Q: A phenylalanine sits among the greasy side chains of a helix in our target, a putative zinc ribbon domain-containing protein from Bacillota. How does a 91-residue minibinder meet it?

Target sequence: MPHKNCQSCGMPLVSREGHQGGTEVDGTRSTSYCKICYQNGKFTAPDMTLEQMREIVKQKLGEFGIPKFLRGLFTRNLHKLDRWTK

Starting binder: DEELLLLLSFARRAARRLAELIADDNPDDNMALFIVQNMQDMLDELEEEAEEEDEEEEEEVEELLAQMLALLRIMSRIFRRIIRRRRRRRQ

A model of the two together, with the target as the first chain:
Amino acid sequence: MPHKNCQSCGMPLVSREGHQGGTEVDGTRSTSYCKICYQNGKFTAPDMTLEQMREIVKQKLGEFGIPKFLRGLFTRNLHKLDRWTK
Amino acid sequence: DEELLLLLSFARRAARRLAELIADDNPDDNMALFIVQNMQDMLDELEEEAEEEDEEEEEEVEELLAQMLALLRIMSRIFRRIIRRRRRRRQ
Repeated sequence: MPHKNCQSCGMPLVSREGHQGGTEVDGTRSTSYCKICYQNGKFTAPDMTLEQMREIVKQKLGEFGIPKFLRGLFTRNLHKLDRWTK
Repeated sequence: DEELLLLLSFARRAARRLAELIADDNPDDNMALFIVQNMQDMLDELEEEAEEEDEEEEEEVEELLAQMLALLRIMSRIFRRIIRRRRRRRQ
């Protein structure tokens, strides 16, 4: 079952530029994790905590122009993504 | 209740228009797509809760909807700036 969104950071896996999945060890494209979070069969930041990921997403939202009081809306369900459920 | 449904309908229409703008214009920023997709998912949740349960959690539904409307205003302002830059590119 392919995912629409990266199961690590929540970013879309499919965009107008095509599938944004990362790479498996054999070079095939991941259907679960984006290329920023996942390369060569491994997470690019394997020791990152859920709280650290939430802060990164909030920081990027701020850089885009989203005020602080709205940023939590986009990170409140991050714990449900496959990377963080285990 | 009727007011809530009207506001949900307005928010859905506005979010859909933002999504179309992102898809057609091919902006450089996957963050915009992320934001609009999440807004649509939140509206799906709000619609389900409004249909199934009228008692409540209605306070939480109304608060989330108000935050969504504020977000729509912010996104419209940001996108207006992006559209202005692109129009200048070819004019």

A: That residue, F74, forms a hydrophobic patch with target L61, F64 and L73, which the binder's second and third helices cover. All structures and binding changes here are computed, not measured.

Q: The first binder mutant is P27W+M31D+F34L. P27 has no steady contact, M31 touches target M11, K60, L61 and F64, and F34 reaches target G10, M11, P12, V57, L61 and F74. What happens?

A: It ranks far lower, with no reliable placement. Burying a charge and removing a ring could both hurt, but their effects cannot be separated.

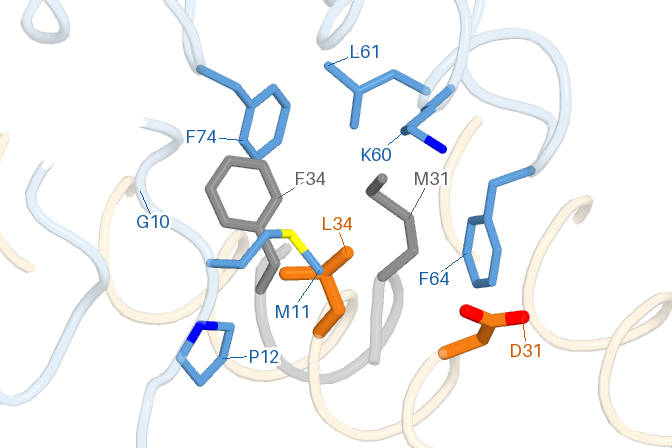
F34L and M31D overlaid on the earlier pose near target M11, L61 and F74, with old side chains gray, new ones orange and target residues blue. These views use one predicted model apiece and draw its polar contacts as dashes; the description keeps to bonds found in a majority of the models.

Q: What about I78L, where the isoleucine meets target F64 and G65?

A: It is inferior by the score. Leucine keeps only F64, and binder F34 loses target P12 and F74, so the altered branching may disturb packing farther away.

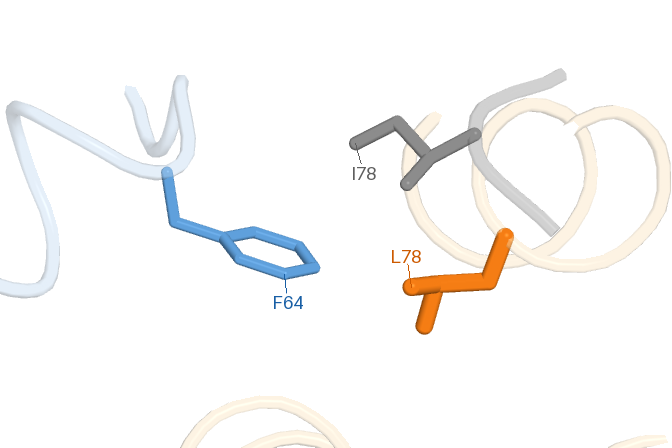
I78L beside target F64, with the old binder overlaid on the new pose.

Q: And P27V+I35V+N38Q? I35 lies against target L61, F64, I66 and F74, N38 against F74, and P27 is free.

A: The result is a predicted loss. Q38 keeps F74 and V27 grazes target R16 and E17, but V35 gives up L61 and F74, perhaps leaving a gap.

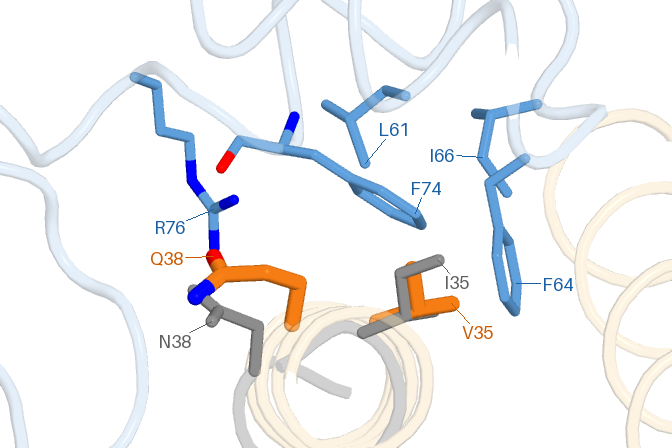
I35V and N38Q near target L61, F64, I66 and F74.

Q: M31F+A32M+L33Q replaces M31, in its hydrophobic niche, A32 on target F64, and L33 on target P12.

A: The ranking hardly moves. All keep their partners, and Q33 adds a hydrogen bond to the target's V14 backbone. Binder F34 and I35 shed some packing, possibly offsetting it.

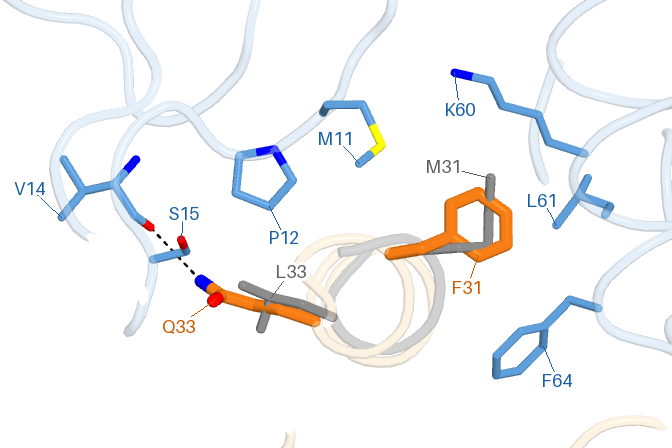
M31F and L33Q near target M11, P12, V14 and F64.

Q: How does F34Y+N38P+E45D fare? F34 and N38 share target F74, while E45 forms a salt bridge with target R76.

A: It is predicted to destabilize the complex severely, and its position is uncertain. Proline inside a helix is a natural suspect, though nothing isolates it.

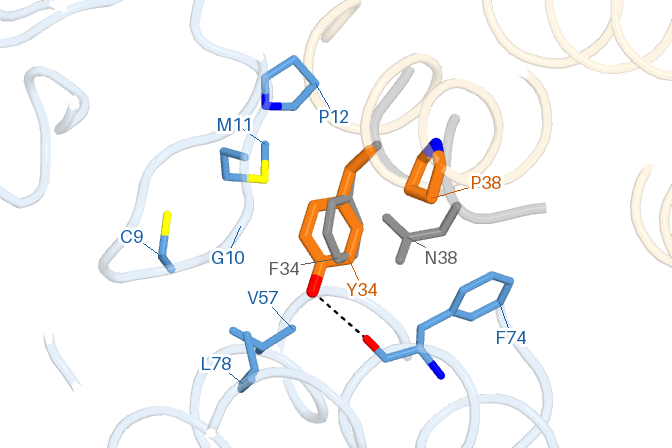
F34Y and N38P near target M11, V57 and F74.

Q: Next is N38D+M75H+I78P. N38 touches target F74, M75 touches F64, and I78 touches F64 and G65.

A: This is a large predicted loss, without a dependable pose. Polar groups probably suit these aromatic partners poorly, and proline may distort the third helix.

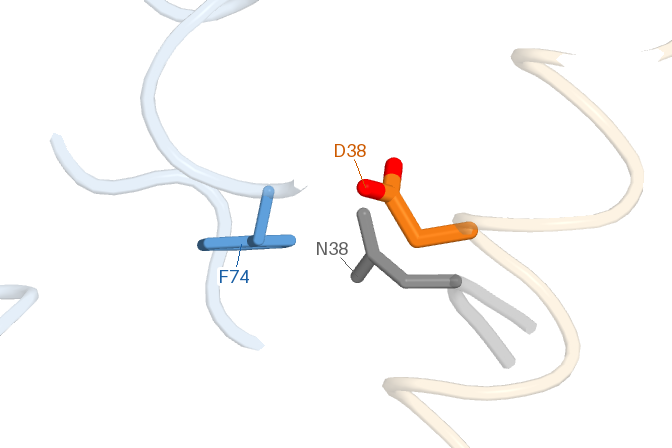
N38D beside target F74.

Q: In D29Y+M31W+I74T, D29 only brushes target F64, M31 rests against it and its neighbours, and binder I74 meets target P67.

A: The mutant ranks much lower. Y29 reaches target S15 and R16, W31 adds V57, and T74 adds I66, while binder M42 loses target F74. Tryptophan may crowd the fit, but that is unresolved.

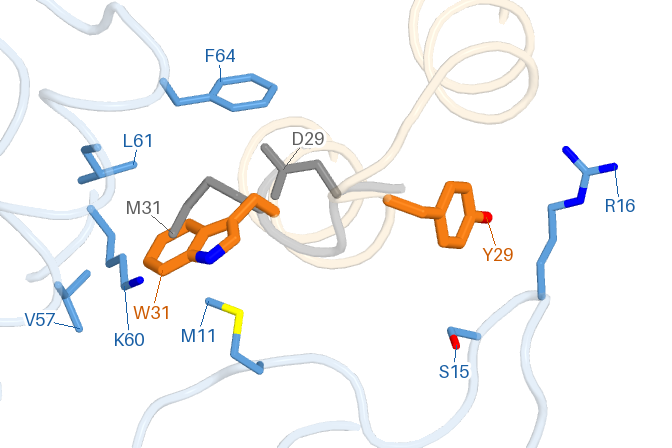
M31W and D29Y near target R16, V57, L61 and F64.

Q: What of F10E+N30I+F34Y? F10 has no steady partner, N30 skims target M11, P12, S15 and Q20, and F34 sits between target M11 and F74.

A: It is predicted to strengthen binding and becomes the running best. I30 settles against M11 and P12, Y34 hydrogen-bonds to the F74 backbone, and E10 stays unengaged. Better packing and a satisfied hydroxyl are plausible reasons, though the credit is shared. Tyrosine alone seems unlikely to explain the earlier loss with F34Y+N38P+E45D.

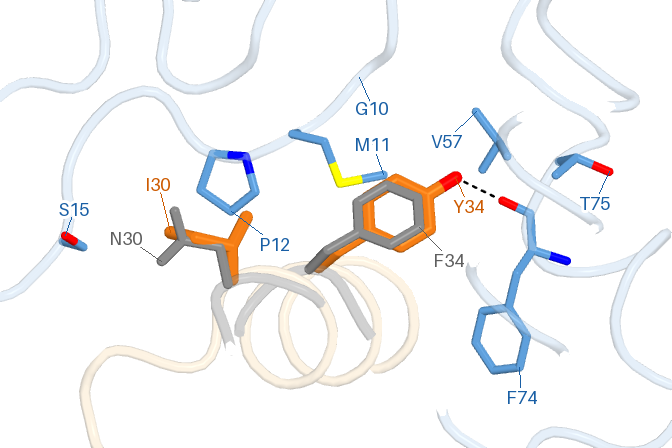
F34Y and N30I near target M11, P12, V57 and F74.

Q: On that design, L33 lightly touches target P12 and S15. What does L33Q do alone?

A: Predicted binding is essentially unchanged. Glutamine only grazes those residues and target V14, suggesting a tolerant edge position.

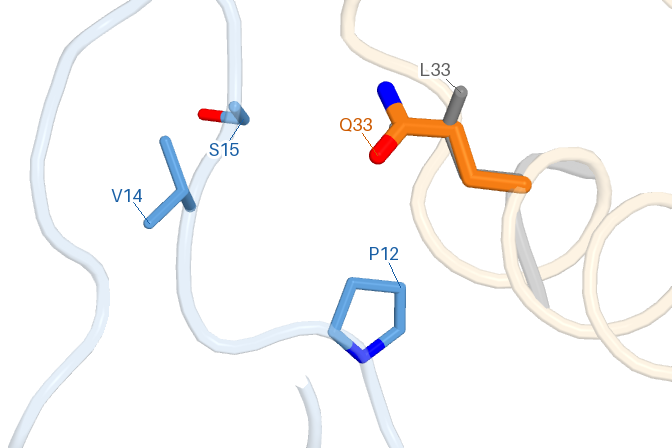
L33Q near target P12, V14 and S15.

Q: And L6R+A14Q+N38Q, where only N38 has a steady partner, target F74?

A: It ranks about level. Q38 keeps F74, although binder Y34 loses its packing there, and R6 and Q14 stay clear. Either amide seems acceptable at 38.

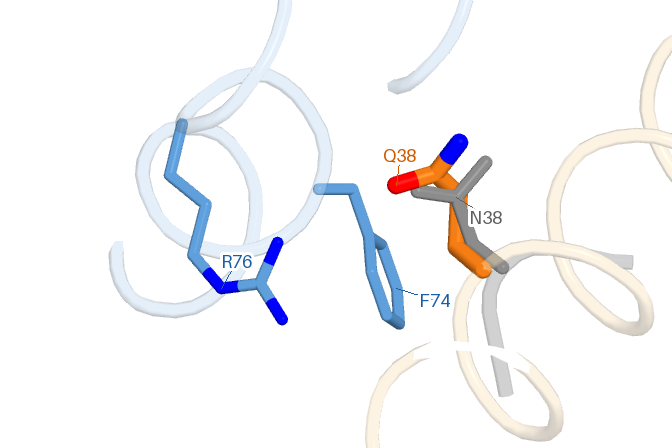
N38Q near target F74 and R76.

Q: M42I replaces a methionine lying across target L73 and F74.

A: That is predicted to weaken binding sharply. Isoleucine keeps both partners, but binder A32 loses target F64 and binder M75 loses F74. A rigid, branched side chain may fit less well than flexible methionine.

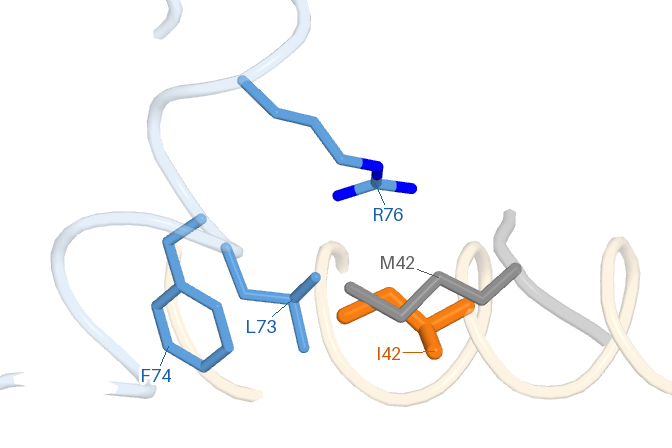
M42I near target L73, F74 and R76.

Q: What about R86G? The arginine makes only glancing contact with target F64.

A: It is superior by the score and is carried forward as the running best. Glycine makes no steady contact, but the binder's loop rearranges: D24 forms a salt bridge with target R16, while P27 and D28 move onto F64. Removing the arginine may make room, though the link is indirect.

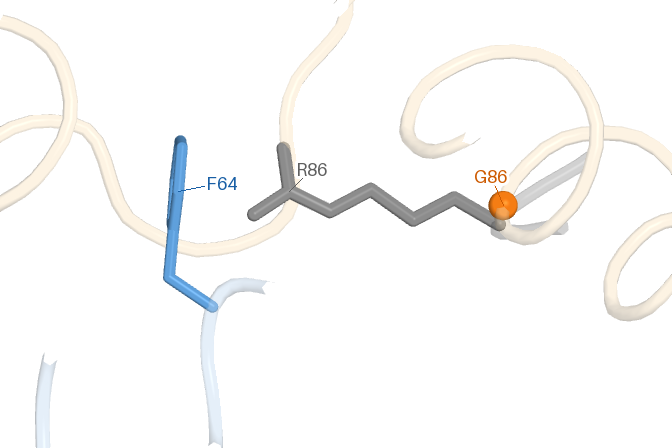
R86G near target F64.

Q: L6R+N38Q+M42V follows. L6 is free, N38 touches target F74, and M42 now spans target L73, F74 and R76.

A: It ranks far below the running best. The pose shifts, V42 keeps only L73, and those new loop contacts vanish. Since L6R and N38Q were tolerated earlier, valine is the likeliest cause.

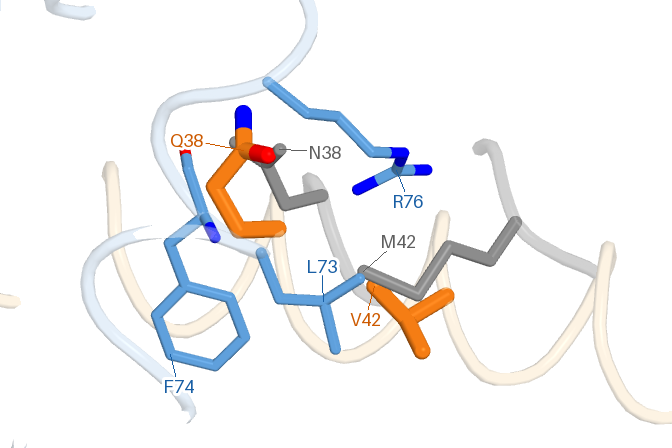
M42V and N38Q near target L73, F74 and R76.

Q: Does D41S matter, given that D41 has no steady target contact?

A: It brings a predicted loss. Serine makes none either, but neighbouring M42 loses target R76. Negative charge may help near this basic target, although the contacts do not establish that.

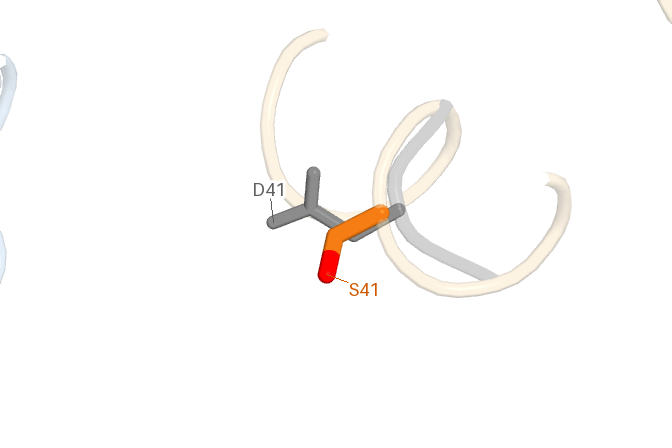
D41S, with no target residue close enough to draw.

Q: R90N also changes a residue without a steady partner, near the binder's C-terminus.

A: The mutant is markedly inferior by the score. N90 remains unengaged, while the binder's loop loses its R16 salt bridge and F64 packing. The contacts do not explain this distant effect.

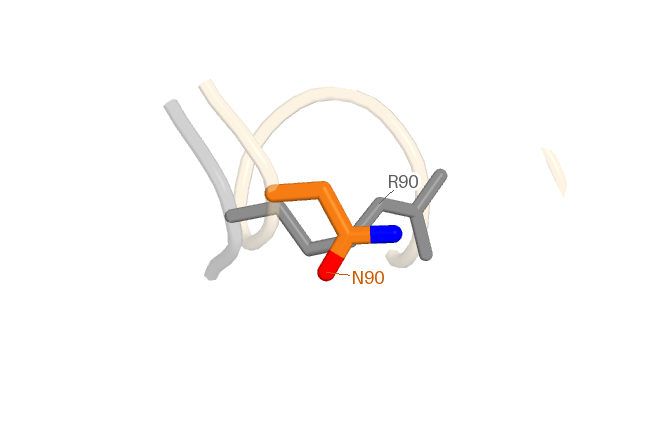
R90N, with no target residue within drawing range.

Q: And D41S+E48R+R90N, all at positions lacking steady contact?

A: The predicted loss is large. The new side chains find no lasting partners, and the same loop contacts disappear. D41S and R90N each rank lower alone, so the role of E48R is unknown.

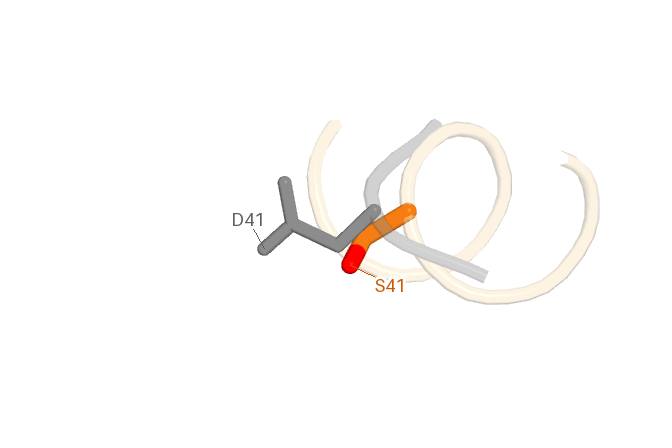
D41S from the combined mutant, with no target residue nearby.

Q: A32E swaps out an alanine resting on target F64.

A: It is predicted to destabilize the complex greatly. Glutamate still touches F64, but binder P27 and D28 no longer do. Its charge probably suits the ring poorly; methionine, also larger but uncharged, was tolerated here in an earlier combination.

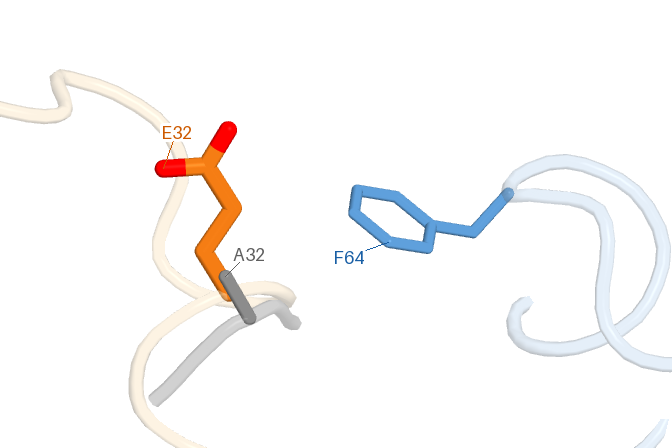
A32E beside target F64.

Q: How does L6R+D41S+I83L compare? None of the original residues steadily touches the target.

A: It ranks much lower. The replacements also stay clear, yet the D24 salt bridge goes, as do binder P27's contact with target F64 and M75's with F74. D41S may contribute, but the size of the drop is unexplained.

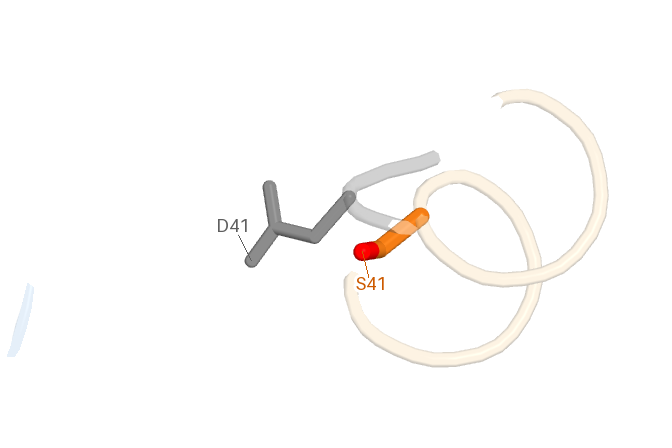
D41S, shown without target residues because none lies close.

Q: What does M42V do by itself, replacing the methionine on target L73, F74 and R76?

A: It is predicted to weaken binding substantially. Valine keeps L73 and F74 but loses R76, and the pose shifts. Together with M42I, this suggests the position needs unbranched reach as well as hydrophobicity.

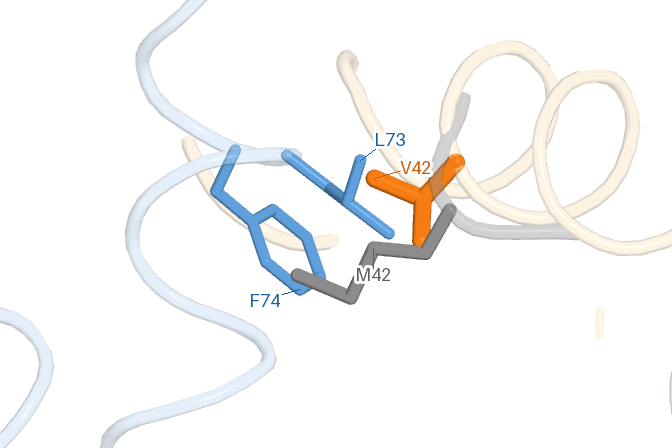
M42V near target L73 and F74, with the old binder overlaid on the new pose.

Q: Which design comes out best overall?

A: The one carrying F10E+N30I+F34Y+R86G. It ranks far above the start, with a confidently predicted interface.

Final binder: DEELLLLLSEARRAARRLAELIADDNPDDIMALYIVQNMQDMLDELEEEAEEEDEEEEEEVEELLAQMLALLRIMSRIFRRIIRRGRRRRQ

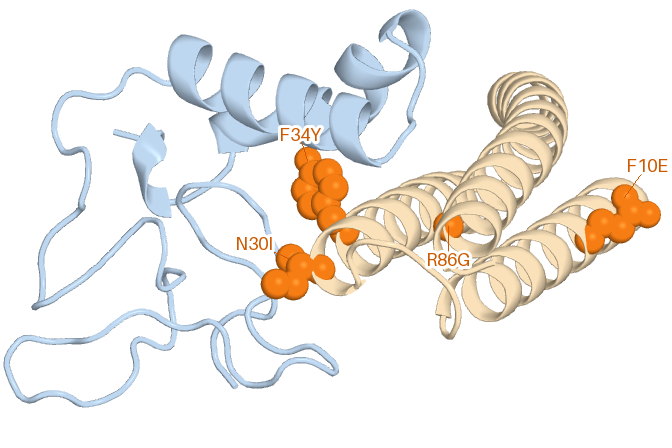
The final complex, with the target pale blue, the binder pale orange and side chains that differ from the start as orange spheres.

Q: So what does this target want from a binder?

A: The predictions favor hydrophobic cover over target M11, L61, F64, L73 and F74, supplied mainly by the binder's second helix. That means uncharged side chains at 31 and 32, isoleucine at 35 and flexible methionine at 42, supported by isoleucine at 78. Isoleucine at 30 and tyrosine at 34, whose hydroxyl can reach the target backbone, are favored as part of a set, and glycine is preferred to arginine at 86. At the rim, binder D24 and E45 pair with target R16 and R76, while 33 and 38 accept glutamine.

The predictions argue against charge beside target F64, branched replacements at 42 and, less certainly, prolines within the binding helices. They also favor keeping binder D41 and R90, even though neither steadily touches the target.